Interviewer: The target is the bacterial addiction module toxin RelE: MQHLLHTSFDKKHKKLSKKLQLKIAERLVLFDQNPFDKILDNHPLHGEFEGYRSINITGDYRAVFLIHQEVAIFTDIGTHSELFGK

The starting binder is this nanobody: QVQLVESGGGLVQAGGSLRLSCAASGFTSEPILMGWYRQAPGKQRELVAAISSLGGTVYADFVKGRFTISRGNAKNTVYLQMNSLSVEDTAVYYCATLAVDTRTRAPYDYWGQGTQVTVSS

Computed backbone of the complex, before any changes:
Amino acid sequence: MQHLLHTSFDKKHKKLSKKLQLKIAERLVLFDQNPFDKILDNHPLHGEFEGYRSINITGDYRAVFLIHQEVAIFTDIGTHSELFGK
Amino acid sequence: QVQLVESGGGLVQAGGSLRLSCAASGFTSEPILMGWYRQAPGKQRELVAAISSLGGTVYADFVKGRFTISRGNAKNTVYLQMNSLSVEDTAVYYCATLAVDTRTRAPYDYWGQGTQVTVSS
Repeated sequence: MQHLLHTSFDKKHKKLSKKLQLKIAERLVLFDQNPFDKILDNHPLHGEFEGYRSINITGDYRAVFLIHQEVAIFTDIGTHSELFGK
Repeated sequence: QVQLVESGGGLVQAGGSLRLSCAASGFTSEPILMGWYRQAPGKQRELVAAISSLGGTVYADFVKGRFTISRGNAKNTVYLQMNSLSVEDTAVYYCATLAVDTRTRAPYDYWGQGTQVTVSS
């Protein structure tokens, strides 16, 4: 599935370590090849994130996206706590 | 009020070129995505190309390098350069944008009325 990055994702991504940026790039390549690869744990979000989906980057880091008219748009990146915590 | 105005459609011979334009107005902020979709008679509407505010692009497989989406110098204008057209490209071409409601974060889109592209043999 083809993807695009939103500016809100890009702003946070630029602040991450180079090691993490490389991992994100690896996972986005995998997403384009097979968005439902088991390692991605691609699943819908609920509540205030209804209409959005998540994939795993690392054990703790997640990327948040929505699918609109055949395109995936990544809107946020962070740890589980940063994205979904109180 | 958001408005999308397409132009540049028409009749062209196979192998020819057309340039579609879409001018968007009424947005308070730049849309997340602008793109072109097409619908031929008896077919479902399908993605042709899309461009993000960061300049990233996506193309449908059938484009095969023949079409190029670009942003104009005016922020809310996009173009679709269509080269090497064939009869299979005959369709109504729609400009579309994606925005997100700032309060609810819900995605929503706006669509133009469409512009006809007809490719003759």

Where do they meet?

Designer: With each chain numbered sequentially, the binder's CDR1 and CDR2 cover target strand residues Q2, L4, L5 and V71, loop residue H6, and helix residues T7 and D10. CDR3 reaches the target's Y52, H68 and I73, while the framework meets its Q69 and E70 loop. All structures and binding effects here are computed, with no experimental test.

Interviewer: Each step mutates the best binder so far, the incumbent. What does G56->W/L98->R do?

Designer: It is predicted to weaken binding greatly. G56 in CDR2 grazes target L4, and L98 in CDR3 rests against target H68 and I73. The variant has no reliable placement, perhaps because tryptophan crowds the strand or arginine brings charge into a nonpolar contact.

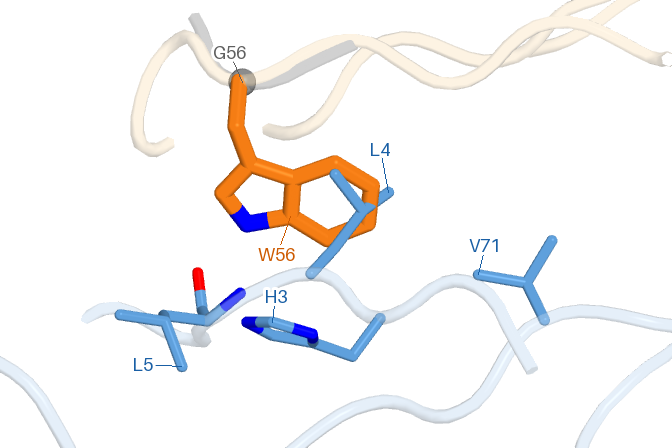
G56->W overlaid on the earlier pose, with the old residue gray, the new one orange, and target H3, L4, L5 and V71 blue. Throughout, dashed lines are the polar contacts of just the one model drawn; a bond that most other predictions lack is treated as absent in the text.

Interviewer: What about T102->P/D109->E in CDR3?

Designer: This pair is predicted to strengthen binding and enters the incumbent. Position 102 has no lasting target contact either way, and the longer E109 still lies against target H68. In CDR2, S52 gains a hydrogen bond to the target's L5 backbone, and S53 to its H6. These may help, but neither mutation can be credited alone.

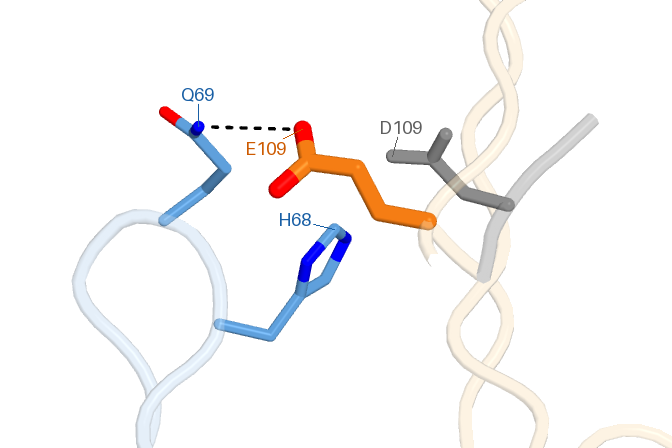
D109->E beside target H68 and Q69.

Interviewer: And P31->I/L54->A?

Designer: Predicted binding strengthens, so both carry forward. Position 31 in CDR1 makes no steady contact before or after, while A54 in CDR2 only brushes target L5, T7 and D10, where leucine fits closely. The contacts explain little, although binder E30 gains a hydrogen bond to target H6.

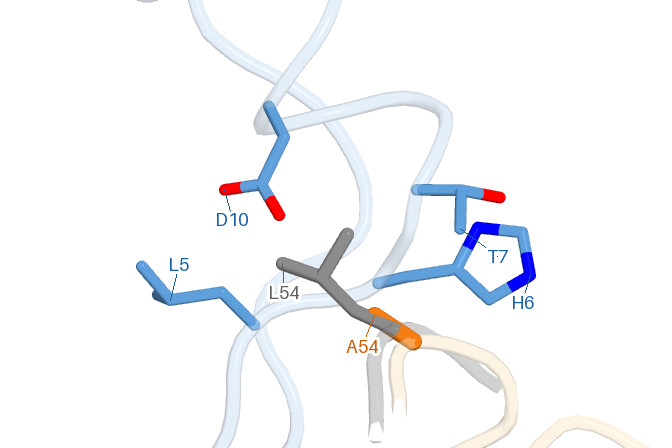
L54->A beside target L5, H6, T7 and D10.

Interviewer: How does S52->W/E109->Y fare?

Designer: It is predicted to weaken binding sharply. In the incumbent, S52 sits against target L4, and E109 now hydrogen bonds to target H68. With aromatics at both positions, no dependable complex emerges; the rings may be too bulky.

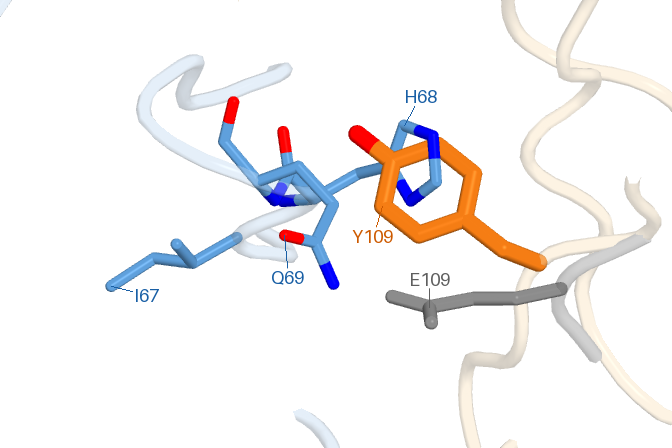
E109->Y overlaid on the earlier pose, near target I67, H68 and Q69.

Interviewer: What happens with S52->Y/A96->K/E109->L?

Designer: Much weaker binding is predicted, with no clear arrangement of the partners. Leucine cannot keep E109's hydrogen bond to target H68, and lysine adds length and charge where A96 in CDR3 only brushes that histidine. Tyrosine might also crowd target L4.

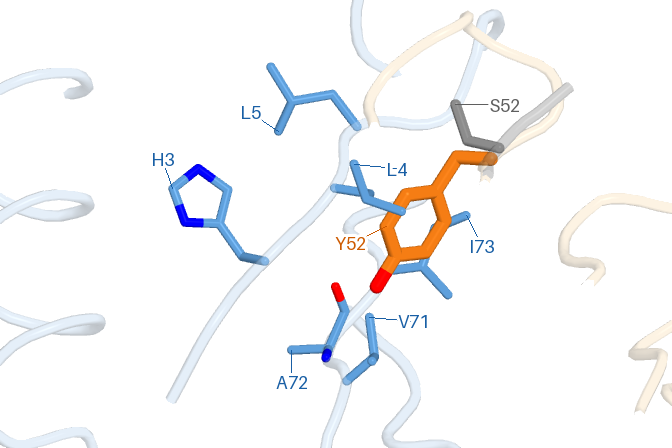
S52->Y overlaid on the earlier pose, near target L4, L5, V71 and I73.

Interviewer: And S52->Y/T104->H?

Designer: This too is predicted to weaken binding greatly, leaving the placement uncertain. T104 in CDR3 only skims target E48, so suspicion falls more on replacing the small serine against target L4, though that mutation is not isolated.

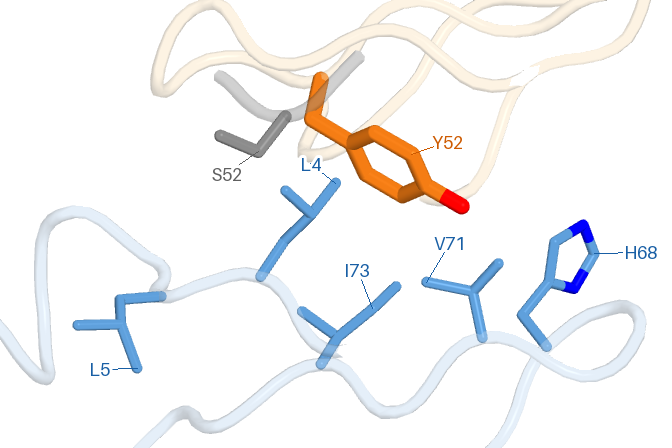
S52->Y with target L4, L5, H68, V71 and I73.

Interviewer: What of I32->L/A96->R?

Designer: Predicted binding weakens steeply, and no trustworthy pose remains. I32 in CDR1 nestles against target H6 and I73, and leucine keeps its nonpolar character but branches differently. Arginine may be hard to accommodate beside target H68. Either could be responsible.

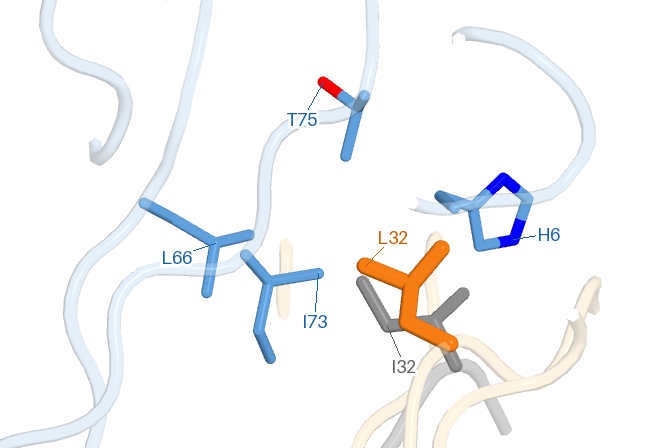
I32->L with target H6, L66, I73 and T75.

Interviewer: How about I32->Y/I51->Y?

Designer: Binding is predicted to stay about level, so the incumbent stands. Y32 keeps contact with target H6 and trades target I73 for T75, while binder L33 picks up I73, possibly compensating. Position 51 in CDR2 only grazes target L4 with either side chain.

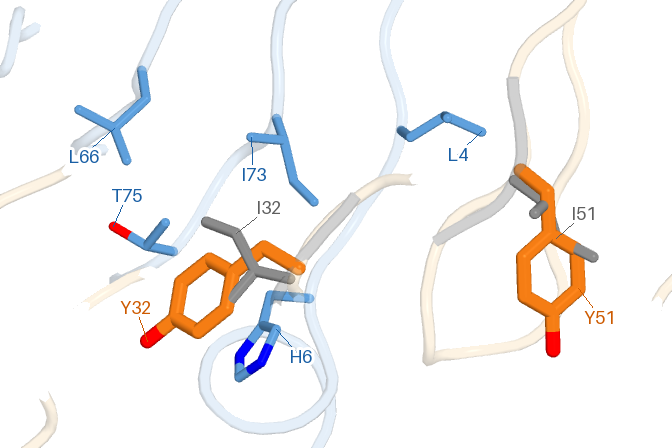
I32->Y/I51->Y with target L4, H6, I73 and T75.

Interviewer: What happens with E30->N/S53->T/V58->Y?

Designer: The combination is predicted to weaken binding severely, and its orientation is unresolved. E30 and S53 both hydrogen bond to target H6, while V58 in CDR2 fits against target Q2, L4 and V71. The replacements might disturb the polar geometry around the histidine, overfill the valine's space, or both.

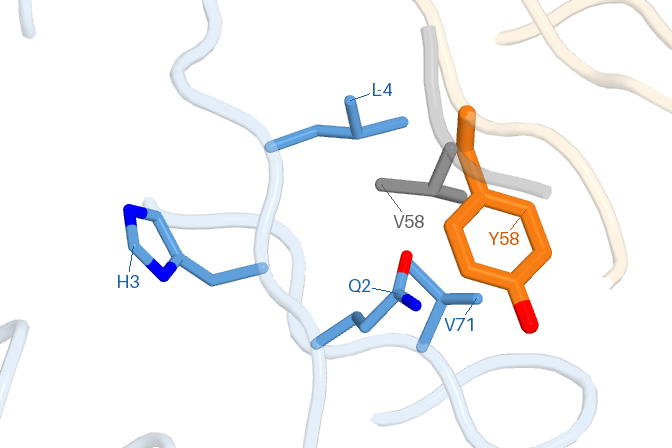
V58->Y with target Q2, H3, L4 and V71.

Interviewer: What does G56->R/T57->R do in CDR2?

Designer: It is predicted to weaken binding. Both original residues lie at the fringe of target L4, and both arginines remain peripheral. R56 approaches target L5 and D10 without forming a salt bridge, so the added charge seems to find no useful partner.

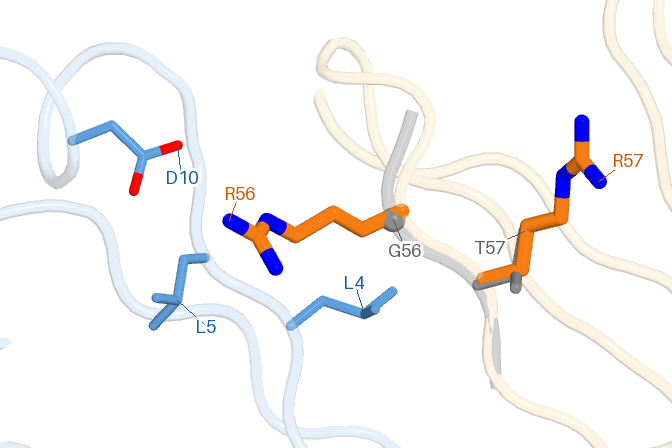
G56->R/T57->R near target L4, L5 and D10.

Interviewer: And S52->Y/A96->D/E109->L?

Designer: Far weaker binding is predicted, without a reliable pose. Aspartate adds negative charge near target H68, while leucine removes the glutamate that hydrogen bonds to it. The outcome matches the version with lysine at 96, which may point to the shared mutations, including the large ring beside target L4.

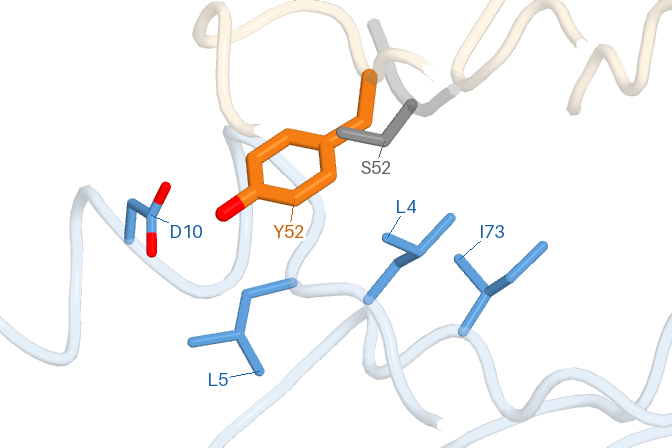
S52->Y with target L4, L5, D10 and I73.

Interviewer: How does S29->L/S53->D/A54->L fare?

Designer: It is predicted to strengthen binding, and all three join the incumbent. D53 keeps serine's hydrogen bond to target H6, presses against that histidine, and adds bonds to the side chain and backbone of target T7. Aspartate often suits such a spot at the start of a helix, where backbone amides need partners.

The restored L54 again fills the space by target L5, T7 and D10, while position 29 in CDR1 has no stable contact either way. The CDR2 pair is the likelier source of the gain, though their shares are unknown.

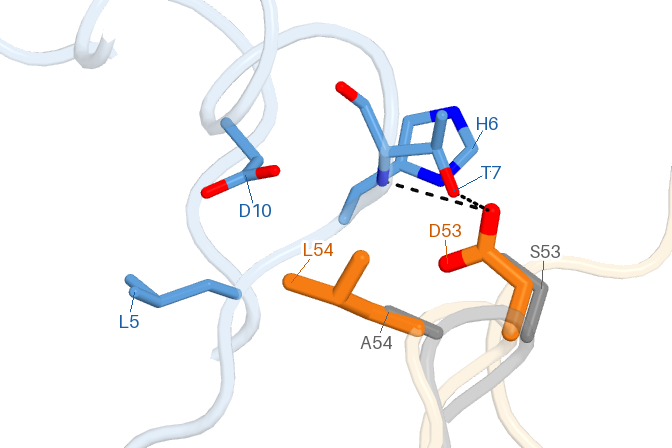
S53->D/A54->L beside target L5, H6, T7 and D10.

Interviewer: What about D53->S/E109->D?

Designer: These reversions are predicted to weaken binding greatly. S53 still hydrogen bonds to target H6 and T7 but loses the close fit against H6. D109 keeps glutamate's interactions with target H68, and binder L33 loses target I73. Such modest contact changes do not fully explain so large a drop.

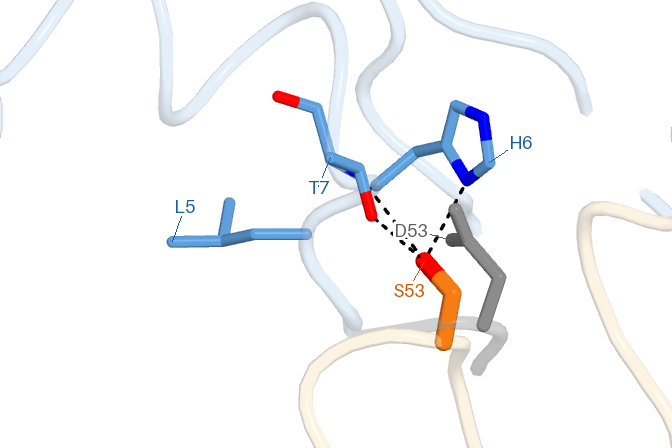
D53->S beside target L5, H6 and T7.

Interviewer: And S52->E/D53->E?

Designer: Predicted binding weakens. E52 stays against target L4 but lacks serine's hydrogen bond to the target's L5 backbone. E53 bonds to target H6 but no longer to T7, and binder L54 loses its hold on target L5 and D10. Since position 53 keeps its charge, side chain length may matter in this stretch.

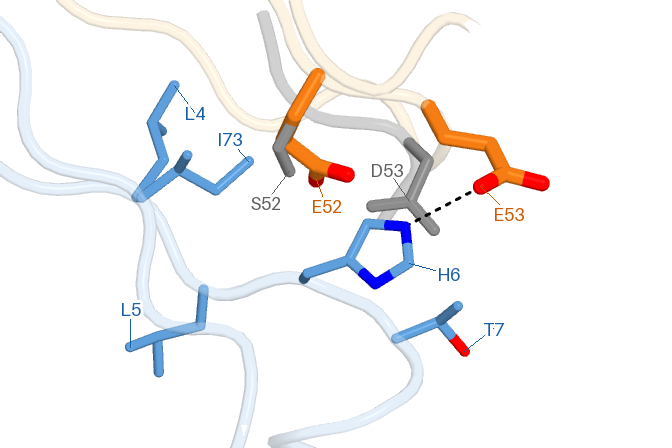
S52->E/D53->E with target L4, L5, H6, T7 and I73.

Interviewer: What does I32->W/R105->V do?

Designer: It is predicted to weaken binding by a wide margin. W32 retains target H6 and I73 and adds L4, but binder E30 loses its bond to H6, and binder L33 its contact with I73. In CDR3, the backbone hydrogen bond from R105 to target Y52 disappears, with valine merely skimming target E50, G51 and Y52. Either loop could account for the decline.

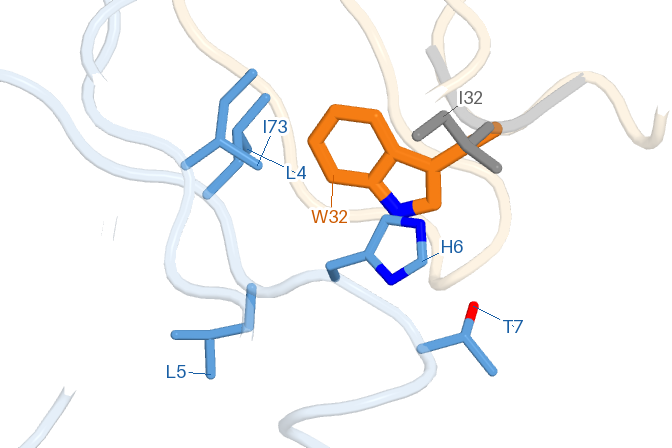
I32->W with the old binder overlaid on the new pose, near target L4, H6 and I73.

Interviewer: How about I32->W/D53->Q?

Designer: Here too, binding is predicted to weaken sharply. W32 hydrogen bonds to target H6 and lies against target L66 and T75 instead of I73. Q53 scarcely reaches H6 and makes none of aspartate's hydrogen bonds, while binder S52 loses its bond to the target's L5 backbone. The tryptophan's new contacts apparently cannot offset the losses in CDR2.

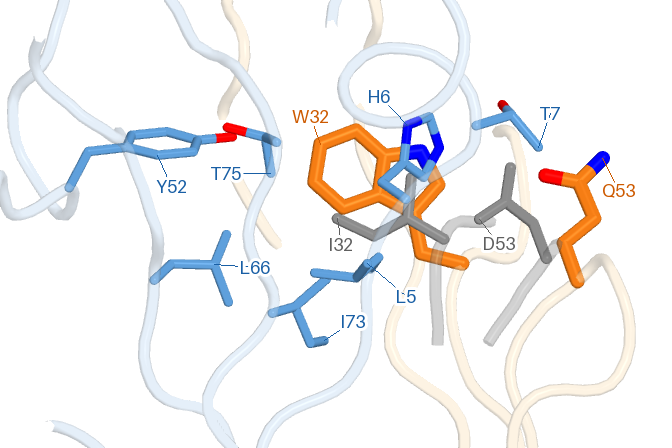
I32->W/D53->Q with target H6, T7, L66, I73 and T75.

Interviewer: What of L29->S/D53->S?

Designer: Weaker binding is predicted. Position 29 again lacks a steady partner, while S53 keeps a hydrogen bond to target T7 but loses that residue's backbone and target H6. Because binder L54 remains, the restored leucine alone seems insufficient to match the incumbent.

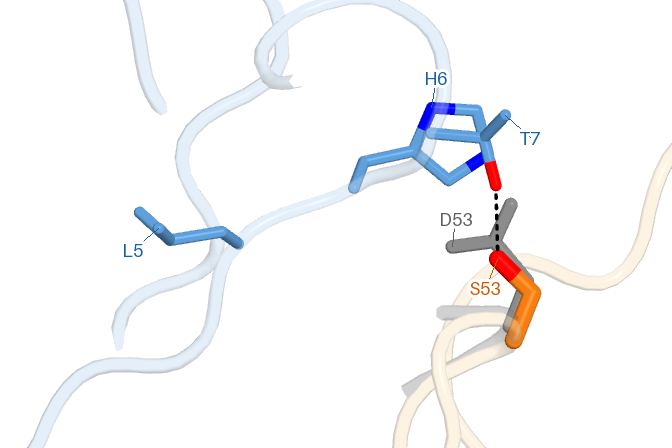
D53->S near target L5, H6 and T7.

Interviewer: And D53->S/P102->T?

Designer: The pair is predicted to weaken binding. Serine preserves the hydrogen bonds to target H6 and T7 but sits less snugly against H6, and position 102 has no consistent contact either way. Binder R105 gains a salt bridge to target E48 and contacts with target F49 and Y52, seemingly too little to compensate. Every replacement of D53 so far accompanies a decline, although always alongside another mutation.

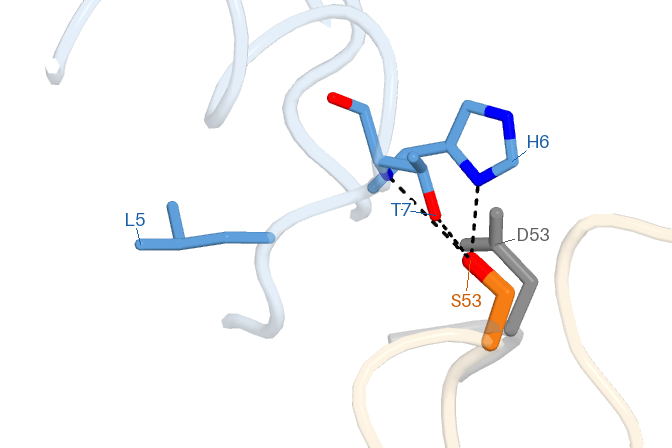
D53->S with target L5, H6 and T7.

Interviewer: What happens with V58->W/P107->F?

Designer: Predicted binding weakens greatly. W58 keeps target Q2 and V71 but loses L4. In CDR3, F107 extends proline's contact with target L66 to G51 and Y52. Meanwhile, binder I32 loses target I73, and binder L33 loses target H68 and V71. The larger rings may shift CDR1 away from the strands.

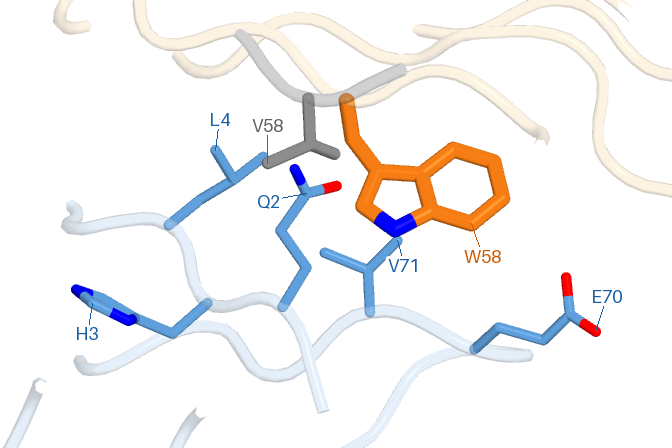
V58->W with target Q2, H3, L4, E70 and V71.

Interviewer: Which design comes out best overall?

Designer: The incumbent carrying S29->L/P31->I/S53->D/T102->P/D109->E, with leucine back at 54. It has a confidently modeled interface and is predicted to bind far more strongly than the start. Its sequence is: QVQLVESGGGLVQAGGSLRLSCAASGFTLEIILMGWYRQAPGKQRELVAAISDLGGTVYADFVKGRFTISRGNAKNTVYLQMNSLSVEDTAVYYCATLAVDPRTRAPYEYWGQGTQVTVSS

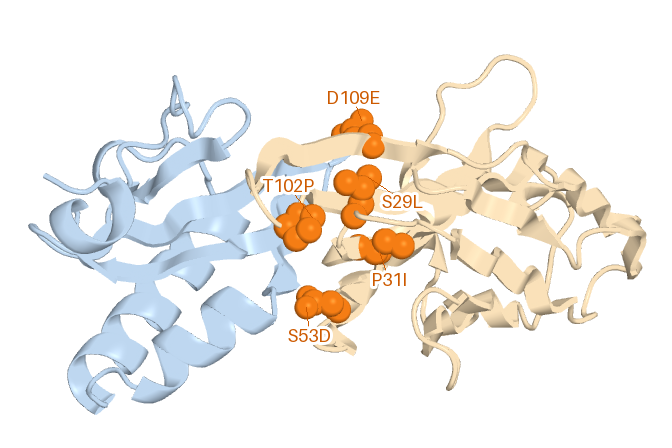
The final complex, with the target pale blue, the binder pale orange, and side chains that differ from the start as orange spheres.

Interviewer: What does this target want from a binder?

Designer: The predictions favor short polar side chains in CDR2: serine at 52 for the target's L5 backbone, and aspartate at 53 for its H6 and T7. They also favor glutamates at binder 30 and 109, which hydrogen bond to target H6 and H68 respectively.

Around these, moderately sized nonpolar binder residues, I32, L33, L54, V58, L98 and P107, cover the target's strands and the start of its helix. Framework Y37, L47 and W111 hold the target's H68 to V71 stretch, while the backbones of binder Y59 and R105 bond to target Q2 and Y52. Binder L29, I31 and P102 make no steady contact, so their value is uncertain.

The predictions disfavor combinations with large aromatics at binder 52 or 58, tryptophan at 32, charge at 96, arginines at 56 and 57, or replacements for D53 or E109. Every step changes several residues, so these preferences for single positions remain inferences.